# Mutations in an antibody Fv designed against a bacterial EthD domain-containing protein

The target is a bacterial EthD domain-containing protein: MEYYYKVKWGQQDEFIALYKKNHHPLLKVLVDAGYALSVHAAYPILHLPESARWDYRVTVVFRDAAIALSEPPPEWERARERLYPDQERFKQEEQRRFELLEAHWDVAVSDLDLD

The starting Fv, numbered sequentially along each chain, is: VH: EVQLVESGGGLVQPGGSLRLSCAASGFTIEFFTMNWVRQAPGKGLEWVGEIKTEVNDYTTHYAESVKGRFTISRDDSKNSLYLQMNSLKTEDTAVYYCARIPKFSPFVSSSLLSDEPWGQGTTVTVSS VL: DIVMTQTPLSLSVTPGQPASISCKSSQSLLSYEGKNLLNWVLQKPGQSPQRLIYEASNRDSGVPDRFSGSGSGTDFTLKISRVEAEDVGVYYCMQTYGLPTFGQGTKLEIK

Here is the predicted structure of the unmutated complex.
Amino acid sequence: MEYYYKVKWGQQDEFIALYKKNHHPLLKVLVDAGYALSVHAAYPILHLPESARWDYRVTVVFRDAAIALSEPPPEWERARERLYPDQERFKQEEQRRFELLEAHWDVAVSDLDLD
Amino acid sequence: EVQLVESGGGLVQPGGSLRLSCAASGFTIEFFTMNWVRQAPGKGLEWVGEIKTEVNDYTTHYAESVKGRFTISRDDSKNSLYLQMNSLKTEDTAVYYCARIPKFSPFVSSSLLSDEPWGQGTTVTVSS
Amino acid sequence: DIVMTQTPLSLSVTPGQPASISCKSSQSLLSYEGKNLLNWVLQKPGQSPQRLIYEASNRDSGVPDRFSGSGSGTDFTLKISRVEAEDVGVYYCMQTYGLPTFGQGTKLEIK
Repeated sequence: MEYYYKVKWGQQDEFIALYKKNHHPLLKVLVDAGYALSVHAAYPILHLPESARWDYRVTVVFRDAAIALSEPPPEWERARERLYPDQERFKQEEQRRFELLEAHWDVAVSDLDLD
Repeated sequence: EVQLVESGGGLVQPGGSLRLSCAASGFTIEFFTMNWVRQAPGKGLEWVGEIKTEVNDYTTHYAESVKGRFTISRDDSKNSLYLQMNSLKTEDTAVYYCARIPKFSPFVSSSLLSDEPWGQGTTVTVSS
Repeated sequence: DIVMTQTPLSLSVTPGQPASISCKSSQSLLSYEGKNLLNWVLQKPGQSPQRLIYEASNRDSGVPDRFSGSGSGTDFTLKISRVEAEDVGVYYCMQTYGLPTFGQGTKLEIK
């Protein structure tokens, strides 16, 4: 899965800070539990036209498609409650993180063998 | 084309049993929680139950009105959903729909979950 | 179970006039990801149900822009800016925060 984030102009620092605080630790739990193989983030080093702009791309390699498409495994919910005991604050900060986006989209991808 | 097609409805006496089937095409049910919803004649929609995926250990949940009498199962290799109805009552008379009702997922955006297919329904009549 | 209460249960509208349907839930439908897990479903006469709005305010593909959803938490509204003859049917709100439950339905008729 590739997750693309187009952030509202001037709000990139707040967006990525909230992502690192409230979302990445949960993705790391998926890696540690073996539901995901890797999580990688990237940003463009060159200017993109506004119609094609994205500010952050996160690539998650899930063990299989069923994990990505199903309801979250129980480990996700347990980790959320453990890592974020103030659930109202977590909910409010996640609402804020999505409010900072101009657009967000996902692309389901598979490897292409070039040999 | 995404389709859900129910079958197995009919007339049955109170206390009887009936098994409904739902055949999916145009998508694989393997990745999705699947649902049964019913509608009694002249009444509103009533959720009957759900069955989750292998990731969630195929967990099932039921409306209180059918719990202990109805069993939902799935066969992902046949892309099919089933409803076993036992100890049927006259109040179980309804059109039964299978549906993919999307659940919120933190791993997939709303645009990938934009579809909510419903079947055409199959009629179950429980009458003495 | 989360109880969904719709008002009105019946609505008769002159073509071209607006319509509004209220849905209230017995508890908040706001998820930990900031999404209101409330859908609007239309059942036209003789047809299967069809979702119109997901996550309180997002129109499904092919749904006319005269339909709009709003609200948060426990209070939600479906509005039709100009009712057309093809809009007749029964409108349900449905929550997916917990085990799915429906409102009682609102029958929309043309006057």

Every structure and binding outcome described here comes from prediction, and none from measurement.

Round 1. Heavy-chain Phe31Pro in CDR-H1 and Thr53Ser in CDR-H2 are together favored over the starting design, and the variant becomes the running best. Phe31 lies against target Ala65, Ala66 and Leu69. The compact proline gives up Ala65, keeps the other two and adds a backbone hydrogen bond to target Ser70. Ser53 preserves the threonine's hydrogen bond to that same serine, with less bulk against it. Smaller side chains may let both loops settle here, although neither mutation can be credited separately.

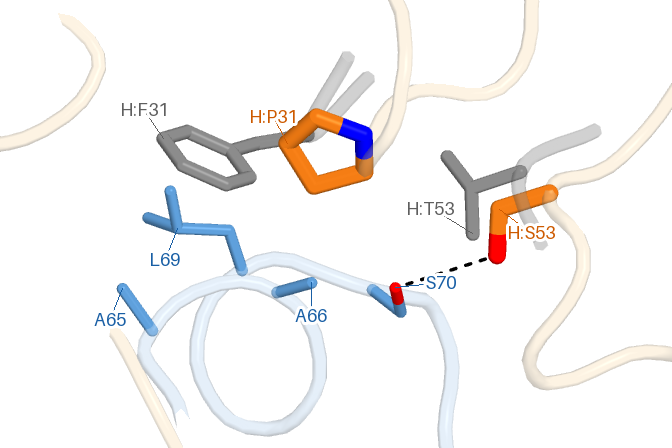
Heavy-chain Phe31Pro and Thr53Ser beside target Ala65, Ala66, Leu69 and Ser70, with old side chains in gray, new ones in orange and target residues in blue. In every panel, a dashed line is a polar contact in that particular model; the text goes by what most predictions agree on, which may be fewer bonds.

Round 2. Heavy-chain Phe107Leu in CDR-H3 is paired with light-chain Gly34Val in CDR-L1. The calculation favors the pair, and both are carried forward. Leu107 retains the backbone hydrogen bond to target Tyr3 and the nonpolar contacts with target Leu30, Pro72 and Trp76, but loses the ring's reach to Phe62, Ala68 and Pro73. Val34 rests against target Gln95, which glycine only grazes. Hydrogen bonds also appear from heavy-chain Asn56 to the target Glu71 backbone and from light-chain Tyr97 to target Lys91. The gain could come from either mutation.

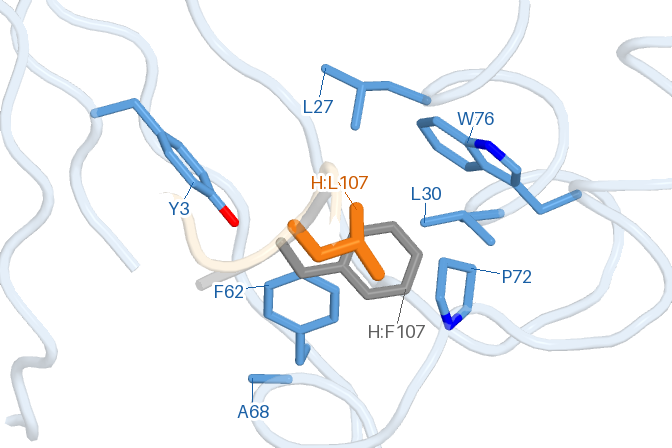
Heavy-chain Phe107Leu among target Tyr3, Leu30, Phe62, Ala68, Pro72 and Trp76.

Round 3. Heavy-chain Asp57Asn in CDR-H2 and light-chain Ser31Gln in CDR-L1 leave the prediction about level, so the running best stands. Residue 57 only brushes target Pro74, whether charged or neutral. Gln31 loses the serine's backbone hydrogen bond to target Gln95 and finds no stable replacement, which suggests that this bond is dispensable.

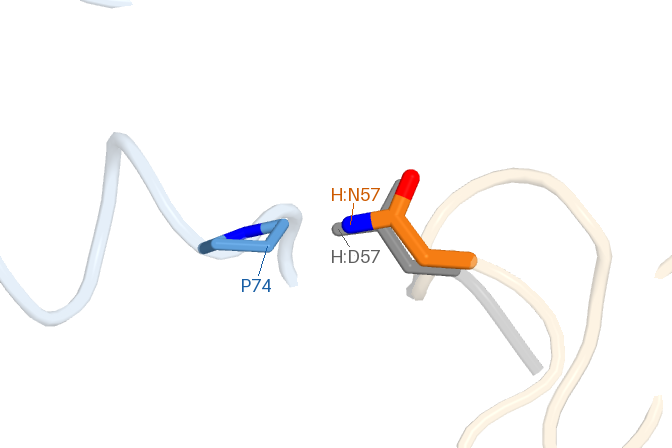
Heavy-chain Asp57Asn near target Pro74.

Round 4. Heavy-chain Leu107Val and light-chain Tyr32Asp, in CDR-L1, are strongly disfavored as a pair and are not kept. Val107 holds the bond to target Tyr3 and touches Phe62 and Trp76, but no longer reaches target Leu30 or Pro72. Asp32 stays against target Lys91 while exchanging the tyrosine's contact with Phe90 for a salt bridge to Arg80. Heavy-chain Lys52 and Asn56 also lose their close fit against target Glu71. The shorter valine may underfill the hydrophobic patch, but its effect cannot be separated from that of the aspartate.

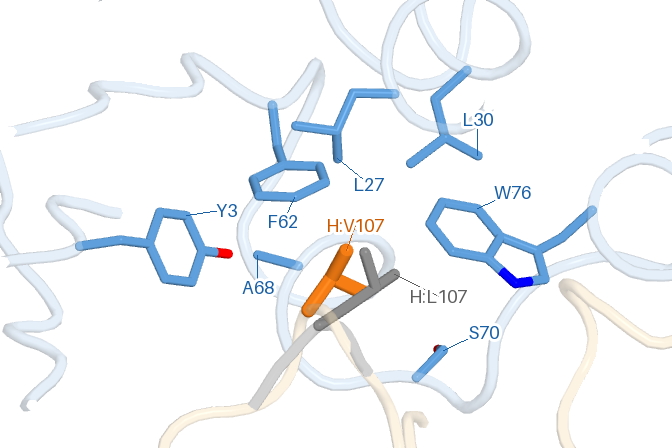
Heavy-chain Leu107Val with target Tyr3, Leu27, Leu30, Phe62 and Trp76.

Round 5. Heavy-chain Ser53Gln, made alone, is disfavored by the calculation and set aside. Glutamine keeps the hydrogen bond to target Ser70 and adds one to the Glu71 backbone. However, heavy-chain Pro31 loses contact with target Leu69, and heavy-chain Lys52 no longer lies along target Glu71. The longer side chain appears to gain its extra bond at the expense of its neighbors' fit.

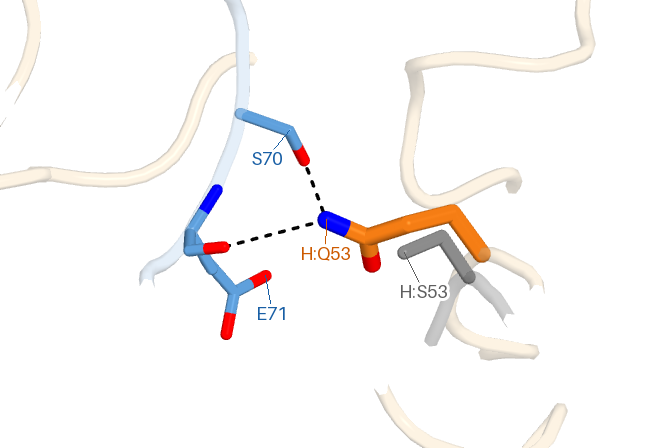
Heavy-chain Ser53Gln beside target Ser70 and Glu71.

Round 6. The reversion heavy-chain Pro31Phe is combined with light-chain Val34Ala. The calculation shows no clear preference, and neither is adopted. Phe31 regains target Ala65 while keeping the proline's contacts, including the backbone bond to Ser70, and heavy-chain Val108 and Leu113 come against target Leu69. Ala34 still meets target Gln95, so a methyl group seems sufficient for that contact. The added nonpolar contacts bring no net advantage.

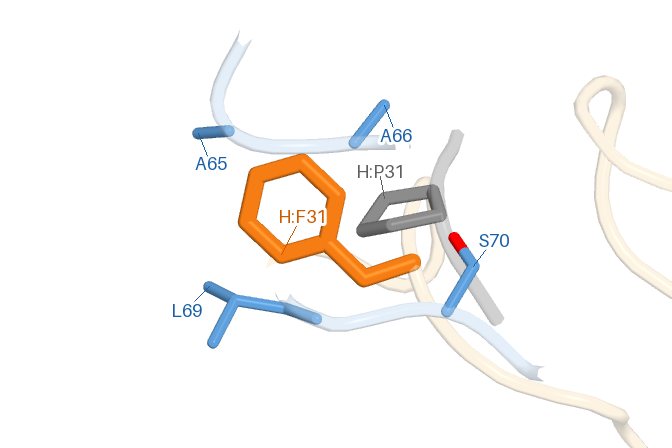
Heavy-chain Pro31Phe with target Ala65, Ala66, Leu69 and Ser70.

Round 7. Light-chain Tyr97Gln in CDR-L3 is essentially neutral, and the running best keeps its tyrosine. The hydrogen bond to target Lys91 gives way to a glancing contact, implying that it contributes little to predicted binding.

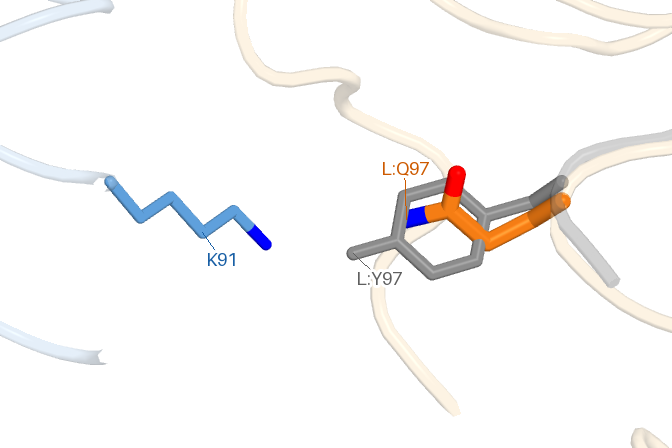
Light-chain Tyr97Gln near target Lys91.

Round 8. Heavy-chain Pro31Leu and Val55Arg, the latter in CDR-H2, are introduced together. The calculation strongly disfavors them, and both are dropped. Leu31 touches target Ala66 but loses Leu69 and the bond to Ser70. Whereas Val55 fits against target Ile67, Ser70 and Pro73, arginine skims a wider area without settling. The salt bridge from heavy-chain Lys52 to target Glu71 also disappears, though heavy-chain Ser53 and Asn56 form new hydrogen bonds to that glutamate. A long, charged side chain probably suits the valine's largely nonpolar site poorly, but either mutation may be responsible.

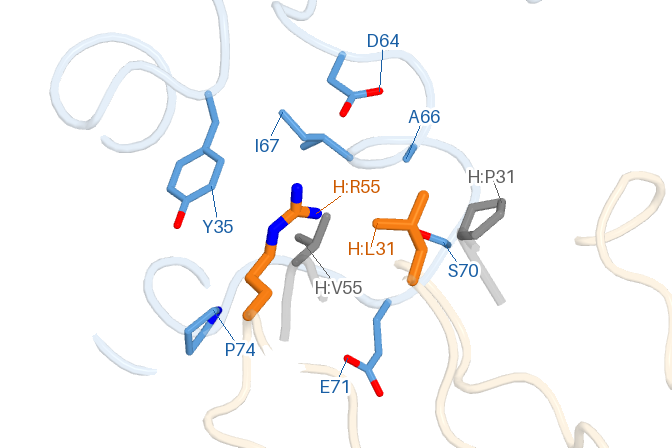
Heavy-chain Val55Arg and Pro31Leu with target Tyr35, Asp64, Ala66, Ile67, Ser70, Glu71 and Pro74.

Round 9. Light-chain Tyr32Glu is favored on its own and joins the running best. The tyrosine's contacts with target Phe90 and Lys91 are replaced by a hydrogen bond between the backbones of Glu32 and target Gln95. Light-chain Leu30 also gains a backbone hydrogen bond to target Lys91. Because both bonds use the loop's main chain, the benefit plausibly reflects better seating of CDR-L1 on this target helix. No salt bridge is seen for the new carboxylate.

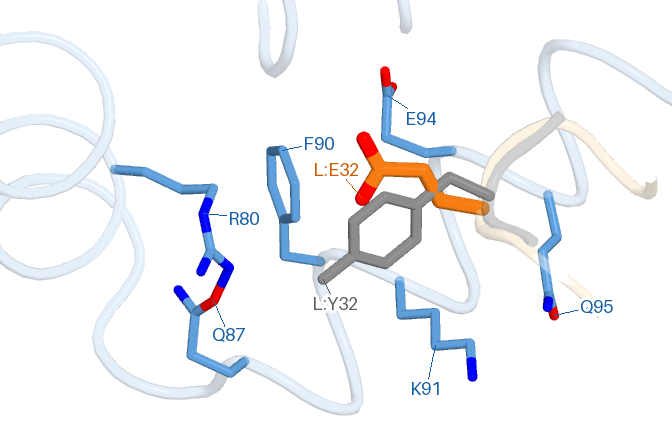
Light-chain Tyr32Glu with target Arg80, Phe90, Lys91, Glu94 and Gln95.

Round 10. With heavy-chain Asn56Asp in CDR-H2 and Lys103Arg in CDR-H3, the design is heavily disfavored, leaving the running best unchanged. Asn56 hydrogen-bonds to the backbone of target Glu71 and Pro72, whereas aspartate makes only faint contact from Glu71 to Pro74. Arg103 leans on target Glu71 much as lysine does. The contacts point toward position 56, since aspartate lacks the amide's hydrogen-bond donor and brings negative charge near a glutamate, but that mutation is not tested alone.

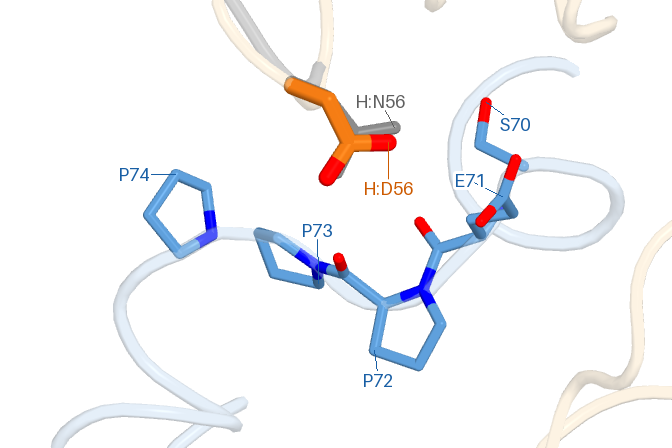
Heavy-chain Asn56Asp alongside target Ser70 through Pro74.

Round 11. Heavy-chain Pro31Trp and Ser53Val are jointly disfavored by a wide margin and discarded. Of the proline's partners, tryptophan keeps only target Ala66. Valine has no hydroxyl to bond with target Ser70 and makes no lasting contact. The Fv shifts on the target, and heavy-chain Val55 comes away from target Ile67 and Ser70. Added bulk and lost hydrogen bonding may both help to displace it.

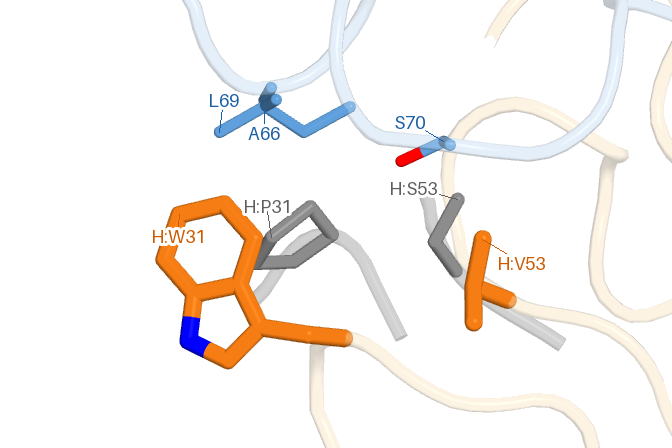
Heavy-chain Pro31Trp and Ser53Val near target Ala66, Leu69 and Ser70.

Round 12. Heavy-chain Lys52Arg in CDR-H2 accompanies heavy-chain Ser109Tyr in CDR-H3. The calculation disfavors this variant, and it is not retained. Arg52 preserves the salt bridge to target Glu71 but not the lysine's snug contact with it. Tyr109 keeps the backbone bond to target Asp106, while its ring lies against Phe98 and His104 instead of that aspartate. Heavy-chain Ser53 loses its bond to target Ser70. Loosening around target Ser70 and Glu71 may outweigh the new aromatic contacts.

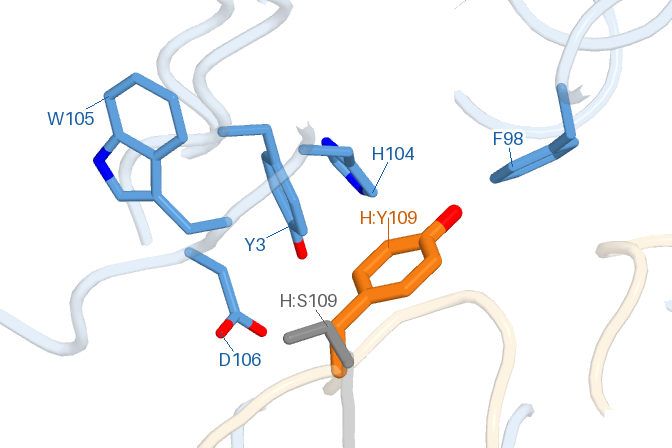
Heavy-chain Ser109Tyr with target Tyr3, Phe98, His104, Trp105 and Asp106.

Round 13. The single mutation heavy-chain Pro31Arg is strongly disfavored, so proline stays. Arginine forms no stable contact, forfeiting target Ala66, Leu69 and the backbone bond to Ser70. The Fv again changes position, with heavy-chain Ser53 losing its bond to target Ser70 and heavy-chain Val55 leaving target Pro73. This small nonpolar surface seems unable to accommodate a long, charged side chain.

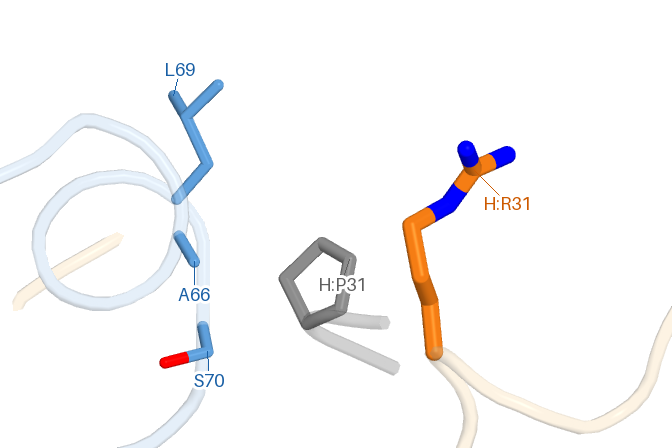
Heavy-chain Pro31Arg near target Ala66, Leu69 and Ser70.

Round 14. Heavy-chain Pro31Phe, this time by itself, is disfavored, and the running best holds. Phenylalanine keeps the proline's contacts and adds target Ala65, but heavy-chain Asn56 loses its fit against target Glu71 and its bond to the Pro72 backbone. The cost may therefore arise in the neighboring loop. The level result in round 6 involves light-chain Ala34 and Tyr32, and the contacts do not establish why the two outcomes differ.

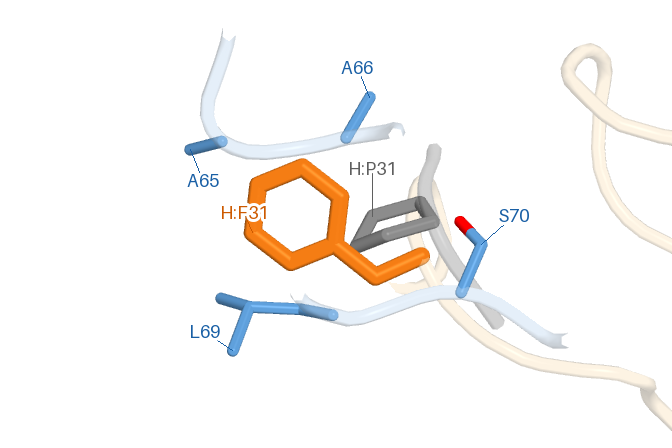
Heavy-chain Pro31Phe beside target Ala65, Ala66, Leu69 and Ser70.

The overall best is the design from round 9, carrying heavy-chain Phe31Pro, Thr53Ser and Phe107Leu with light-chain Tyr32Glu and Gly34Val. The calculation strongly favors it over the start and models its interface with confidence. Its sequence is: VH: EVQLVESGGGLVQPGGSLRLSCAASGFTIEPFTMNWVRQAPGKGLEWVGEIKSEVNDYTTHYAESVKGRFTISRDDSKNSLYLQMNSLKTEDTAVYYCARIPKFSPLVSSSLLSDEPWGQGTTVTVSS VL: DIVMTQTPLSLSVTPGQPASISCKSSQSLLSEEVKNLLNWVLQKPGQSPQRLIYEASNRDSGVPDRFSGSGSGTDFTLKISRVEAEDVGVYYCMQTYGLPTFGQGTKLEIK

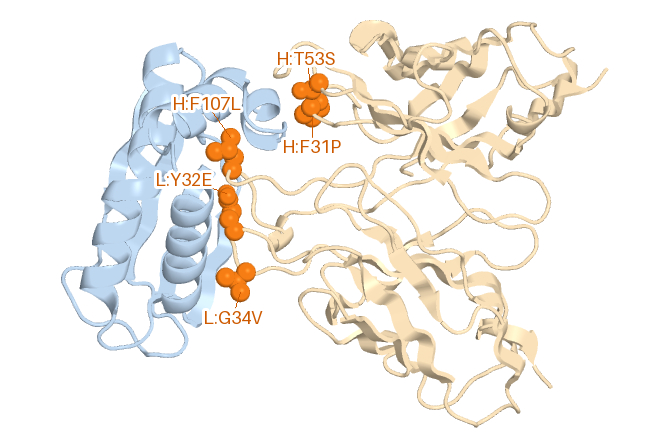
The final complex, with the target in pale blue, the Fv in pale orange and side chains that differ from the start as orange spheres.

The predictions favor a close fit of compact side chains along target Ala66 to Pro73. At heavy-chain 31 they prefer proline, which covers target Ala66 and Leu69 and bonds through its backbone to Ser70. Phenylalanine keeps these contacts and is level or disfavored depending on context, while every variant that loses the bond is strongly disfavored. Nearby, the preferred heavy-chain set is a small hydroxyl at 53, a short hydrophobic side chain at 55, an amide donor at 56 and lysine at 52 to pair with target Glu71.

In CDR-H3, the favored design places heavy-chain Leu107 against target Leu30, Pro72 and Trp76, with backbone bonds from heavy-chain 107 and 109 to target Tyr3 and Asp106. On the light chain, glutamate is preferred to tyrosine at 32, with the CDR-L1 backbone bonded to target Lys91 and Gln95 and a small nonpolar side chain at 34. Heavy-chain 57 and light-chain 31 and 97 appear tolerant of the polar replacements tried.

The predictions argue most directly against arginine at heavy-chain 31 and glutamine at heavy-chain 53. Paired mutations also cast doubt on leucine or tryptophan at heavy-chain 31, valine at 53 or 107, arginine at 55 and aspartate at 56. Added contacts elsewhere do not rescue the variants that loosen the fit around target Ser70 and Glu71.